Substitutions in a minibinder against YbeY

The target was the endoribonuclease YbeY from Gammaproteobacteria.

Target sequence: MAIQMDVQFAEDLPETIEEPPSRSLLCSWAQAAWQGDESAEPVLSLRIVNLSESQQLNNDYRNKNKPTNVLSFPMQMESGFDESLMLSTMLGDLAICAEIVEKEADEQKKTLQEHWAHMVVHGMLHLQGFDHIEDEGALQMESLETQIMQQLGFSDPYLFNNPEKTSVTELKS

Starting binder sequence: RRILMFEYFNEAFRQIREFADERGLSESEFAQILRAVAAEIPGVQSDEELDELVRRKMEAFLQ

However reasonable they may seem, all structures and binding effects described here were computed, not measured.

The first variant was R2P+M5F. Binder Arg2 formed a salt bridge with target Glu53 but lay against the like-charged Arg47, while binder Met5, in helix 1, touched target Leu44, Met75, Met90 and Gly92. The pair was predicted to be tolerated, without gain, and the starting binder remained the parent sequence. Pro2 met target Glu53 and Leu57, and Phe5 kept Met75, Met90 and a backbone hydrogen bond to Asp93 but lost Leu44 and Gly92. Gains and losses may have cancelled.

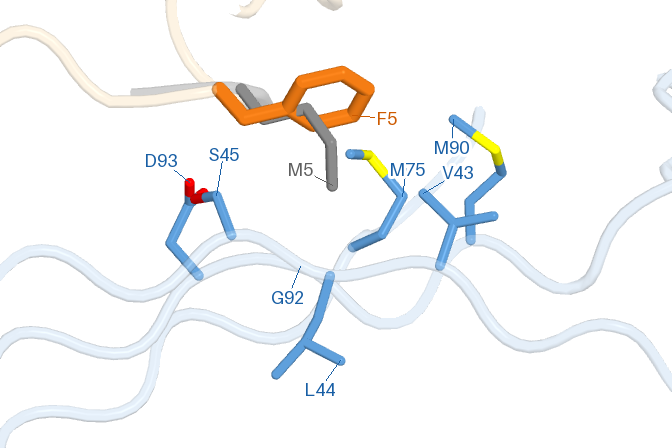
M5F near target Leu44, Met75, Met90 and Asp93, with the old side chain in gray, the new one in orange and target residues in blue. In every panel, a dashed line is a polar contact in that particular model; some don't hold up in repeat predictions, and the text doesn't count them.

A38V enlarged a helix 2 alanine that rested on target Met90. Predicted affinity stayed about level. Val38 reached target Met86 as well as Met90, while binder Met5 lost touch with target Met75. There appeared to be room for the extra bulk but little reward for it.

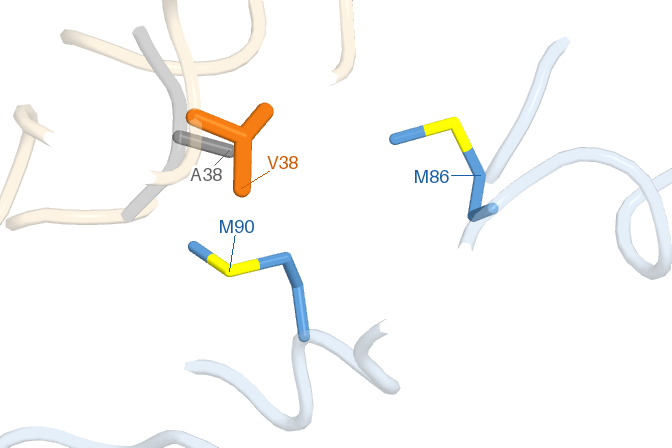
A38V beside target Met86 and Met90.

F9Y added a hydroxyl to a helix 1 ring lying against target Met75 and Met77. The substitution was predicted to be harmless but no help. Tyr9 kept both partners, suggesting that the aromatic ring, a good match for methionine, mattered more than its tip.

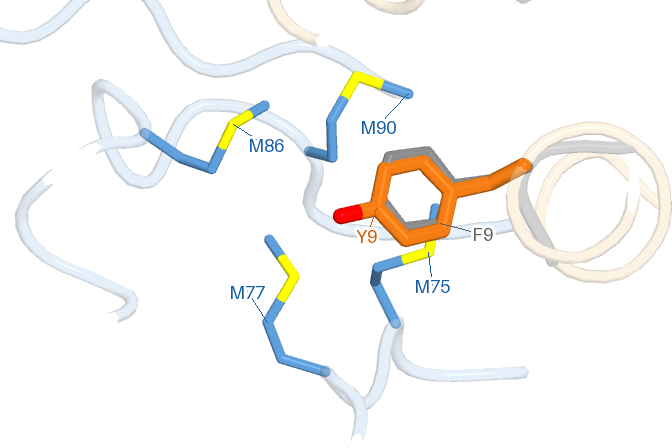
F9Y among target Met75, Met77, Met86 and Met90.

P42D replaced a helix 2 proline in contact with Val43 on a target strand. The calculation had no real preference between this variant and the parent sequence. Asp42 only grazed target Asp6, and a carboxylate probably had little to offer either that acid or the nonpolar valine.

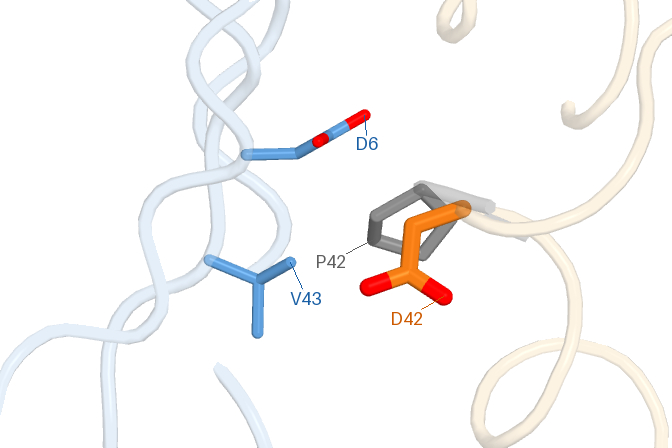
P42D near target Asp6 and Val43.

R2P was then made alone, removing the loop arginine that lay by target Arg47 and Glu53. Predicted binding was essentially unchanged. Pro2 leaned on target Leu57, and relief of the charge repulsion may have offset the loss of the salt bridge.

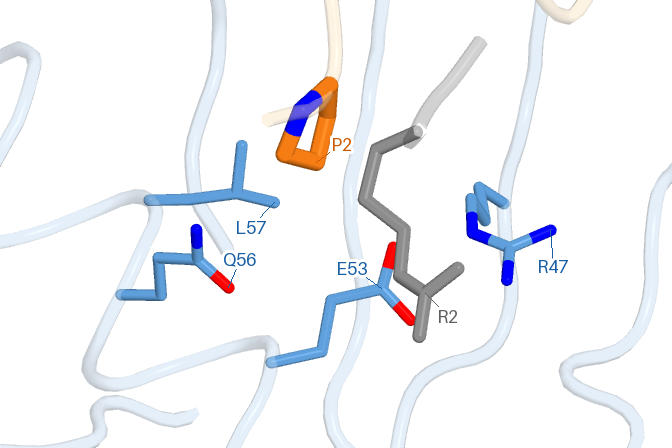
R2P with target Arg47, Glu53 and Leu57.

A38E put an acid in place of the alanine next to target Met90. It was predicted to be tolerated and no more. Glu38 retained Met90 and hydrogen bonded to the backbone and side chain of target Ser88, and binder Ile41 also reached Met90. The cost of taking water from a carboxylate may have used up what those bonds supplied.

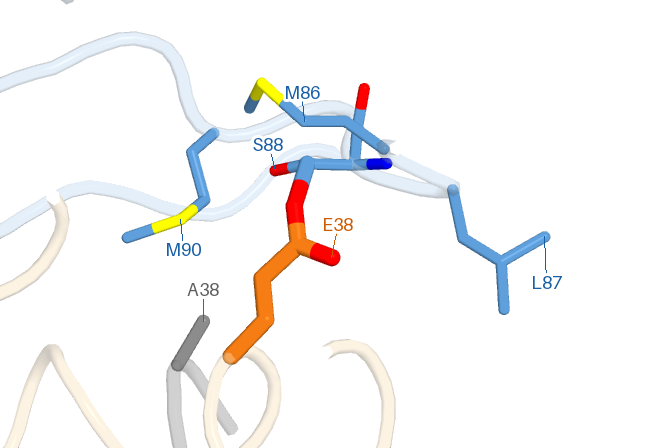
A38E near target Ser88 and Met90.

R35V exchanged the helix 2 arginine lying on target Leu87 for a short, branched side chain. The variant was predicted to bind about as well as the parent sequence. Val35 touched both Met86 and Leu87, so a little more nonpolar contact with this target loop was apparently not enough to matter.

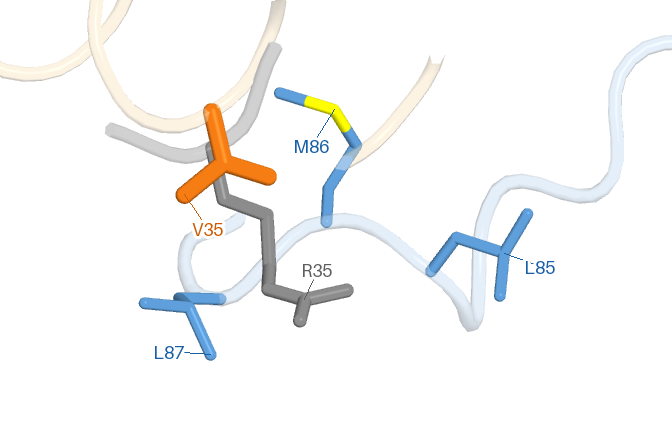
R35V alongside target Leu85, Met86 and Leu87.

M5Y altered the binder methionine nestled among target Leu44, Met75, Met90 and Gly92. The computed effect was neutral. Tyr5 kept Leu44 and the backbone bond to Asp93, but traded the other contacts for target Ser45 and Asp6, hydrogen bonding to the latter. The two arrangements seemed to be of similar worth.

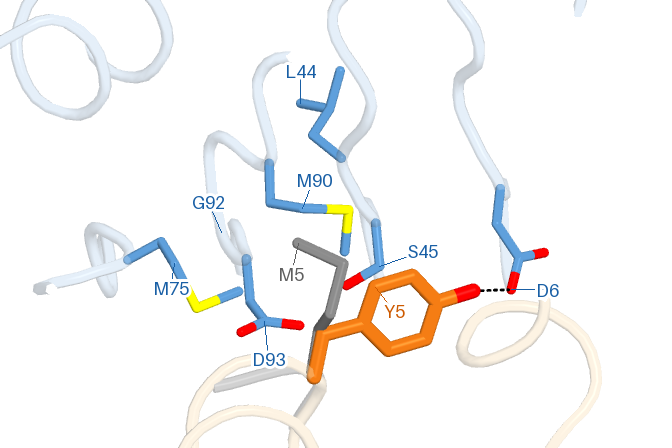
M5Y with target Asp6, Leu44, Ser45, Met90 and Asp93.

L4D changed the leucine in the binder's N-terminal loop that sat against target Tyr61, Phe73 and Asp93. Predicted affinity fell. The binder could not be placed reliably, so no new contacts could be read. A likely cause was the loss of a nonpolar partner for the aromatic rings, together with a negative charge brought close to Asp93.

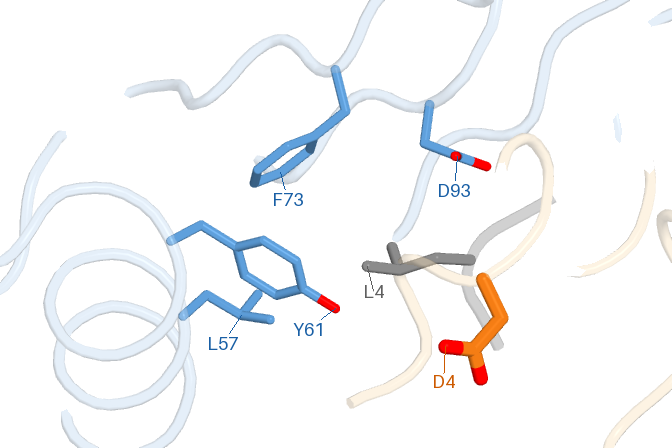
L4D near target Tyr61, Phe73 and Asp93.

A38G removed the methyl group that met target Met90. This was predicted to be harmless, though not helpful. Gly38 made only glancing contact with target Met86 and Met90, and a salt bridge appeared between binder Arg14 and target Glu78. With alanine, valine, glutamate and glycine all faring alike, position 38 seemed to carry little of the interface.

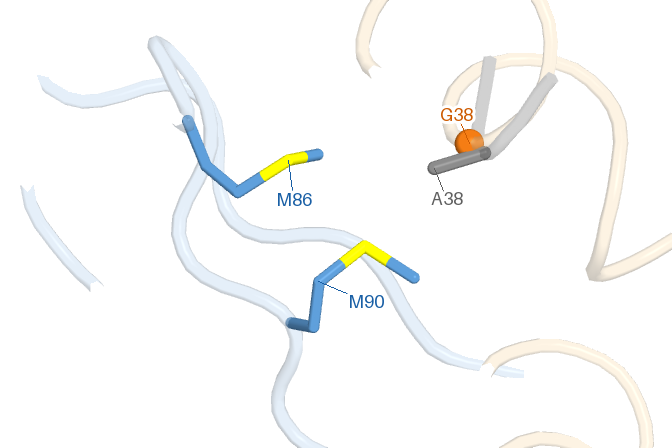
A38G beside target Met86 and Met90.

F9R+L34F involved both helices, where Phe9 had touched target Met75 and Met77 and Leu34 had touched target Phe81. The calculation disfavored the pair and gave no trustworthy binding geometry. A charge among the methionines could have been responsible, as could crowding at Phe81, but the two effects were not separated.

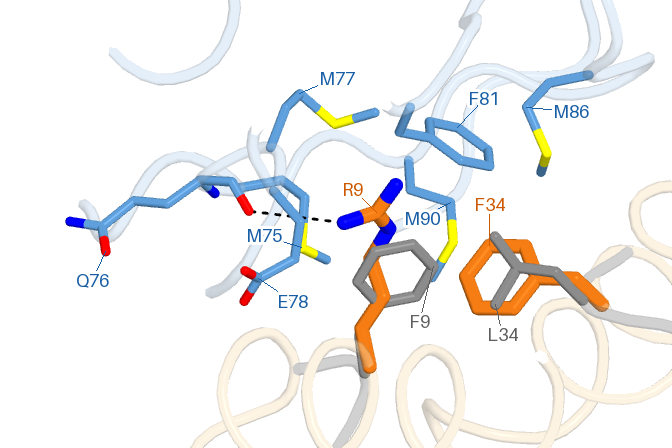
F9R+L34F with target Met75, Met77, Phe81 and Met86.

In E7V+A31W, the old Glu7 of helix 1 lay against target Tyr61 and hydrogen bonded to it, while Ala31 of helix 2 just brushed target Leu85. The combination was predicted to be damaging. The binder's position was too uncertain to assign contacts. Either the missing hydrogen bond or the bulk of tryptophan might have accounted for the result.

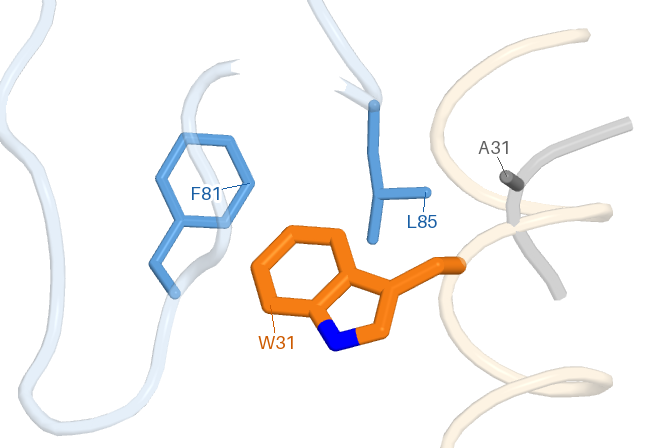
A31W near target Phe81 and Leu85.

R35N placed a short amide where the arginine had rested on target Leu87. Predicted affinity rose sharply, and this variant became the parent sequence. Asn35 hydrogen bonded to the backbone of target Leu85 and Leu87 while touching Met86 and Leu87. Valine had reached the same two residues without benefit, which pointed to the hydrogen bonds, more than packing or removal of the charge, as the source of the gain. Exposed loop backbone offers donors and acceptors that an amide can match. Binder Phe9 also gained target Met90 and binder Met5 lost target Met75, but both shifts had accompanied the neutral P42D.

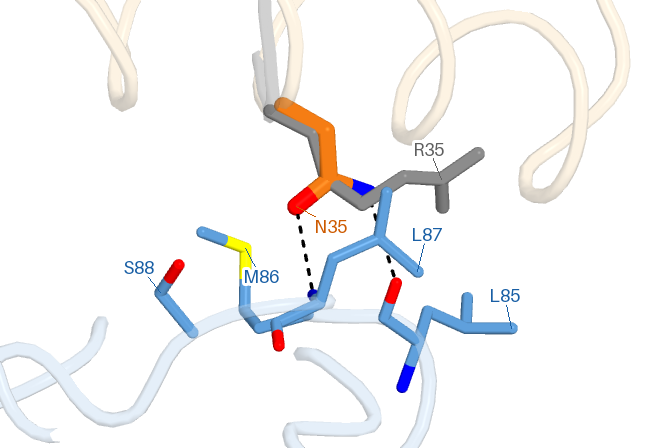
R35N alongside target Leu85, Met86, Leu87 and Ser88.

F6T replaced a helix 1 phenylalanine that, in the new parent sequence, contacted target Tyr61, Phe73 and Met75 and made a backbone hydrogen bond to Asp93. The substitution was predicted to be advantageous and was carried forward with R35N. Thr6 gave up the aromatic neighbors, kept Met75 and the backbone bond, and added contact with target Gly92 and a further hydrogen bond to Asp93. A small hydroxyl side chain probably suited the spot beside this acid better than a large ring.

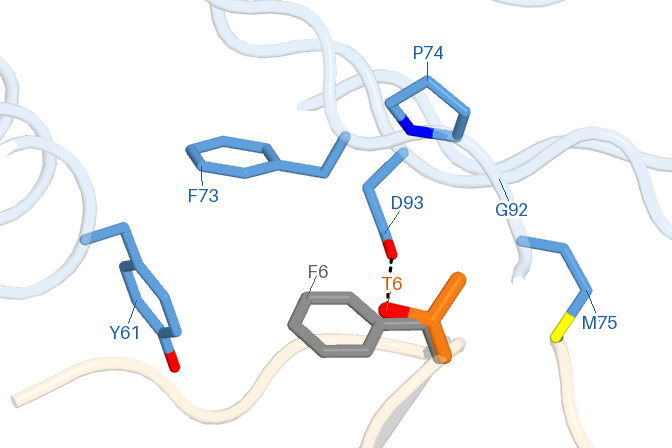
F6T among target Tyr61, Phe73, Met75, Gly92 and Asp93.

R1Y+L4I changed the N-terminal loop, where Arg1 scarcely reached target Asp60 and Leu4 lay against target Tyr61, Phe73 and Asp93. The variant was predicted to bind worse and was dropped. Tyr1 only skimmed target Glu53, and Ile4 kept Tyr61 and Asp93 but lost Phe73. Binder Arg2 and Phe9 also drew away from target Arg47 and Met90, respectively. Isoleucine branches nearer the backbone and may have fitted the aromatic site less well, although R1Y could have contributed.

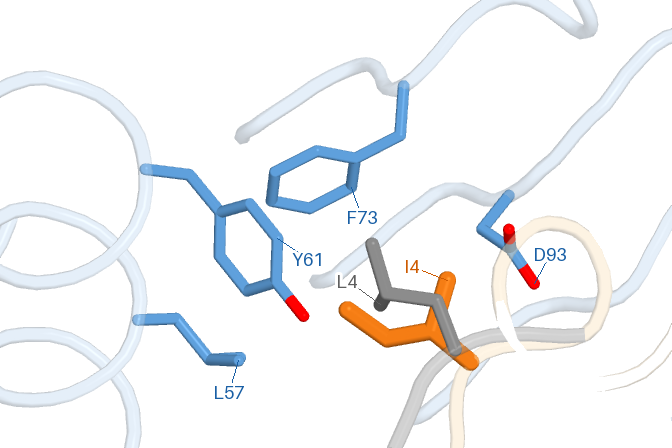
L4I near target Tyr61, Phe73 and Asp93.

I3P+P42L replaced a loop isoleucine with no lasting target contact and the helix 2 proline, which by then rested on target Asp6. The calculation favored the pair, and both were kept. Pro3 and Arg2 each gained a backbone hydrogen bond to target Arg47, while Leu42 spread over the target's strand residues Gln4, Met5, Asp6, Val43 and Ser45. Proline may have stiffened the loop in a useful shape, and leucine covered a surface that aspartate had hardly engaged. Neither was tried alone, so the credit could not be divided.

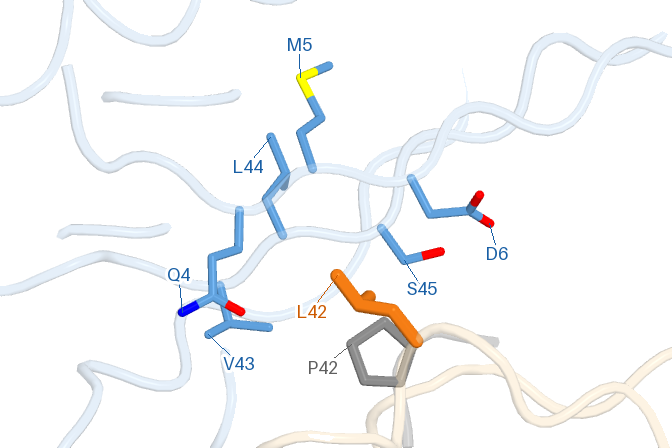
P42L with target Gln4, Met5, Asp6, Val43 and Ser45.

The best design overall was I3P+F6T+R35N+P42L. It was predicted to bind far better than the starting binder, and its interface was modelled with confidence.

Final binder sequence: RRPLMTEYFNEAFRQIREFADERGLSESEFAQILNAVAAEILGVQSDEELDELVRRKMEAFLQ

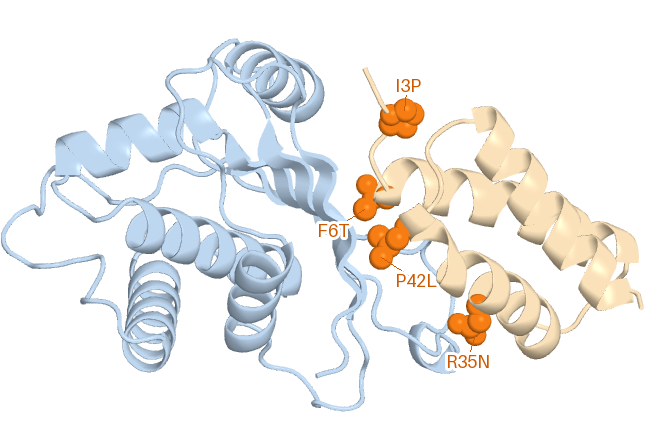
The whole final complex, with the target in pale blue, the binder in pale orange and side chains that differ from the start as orange spheres.

Against this target, the predictions favored short polar side chains making well-placed hydrogen bonds within a largely nonpolar interface. The clearest cases were asparagine at binder position 35, facing the backbone of target Leu85 and Leu87, and threonine at position 6, facing target Asp93. Proline at position 3 and leucine at position 42 were favored as a pair, engaging target Arg47 and the strand surface around Val43.

The favored designs also retained leucine at binder position 4 against target Tyr61 and Phe73, an aromatic ring at position 9 among the target's loop methionines, Glu7 beside target Tyr61 and Leu34 beside target Phe81. Binder positions 2, 5 and 38 accepted the alternatives tried without predicted gain. The calculation argued against aspartate at position 4 and against F9R+L34F, E7V+A31W and R1Y+L4I, each judged only as a pair. Together these suggested keeping charge out of the nonpolar contacts and being cautious about reshaping the side chains that already filled them.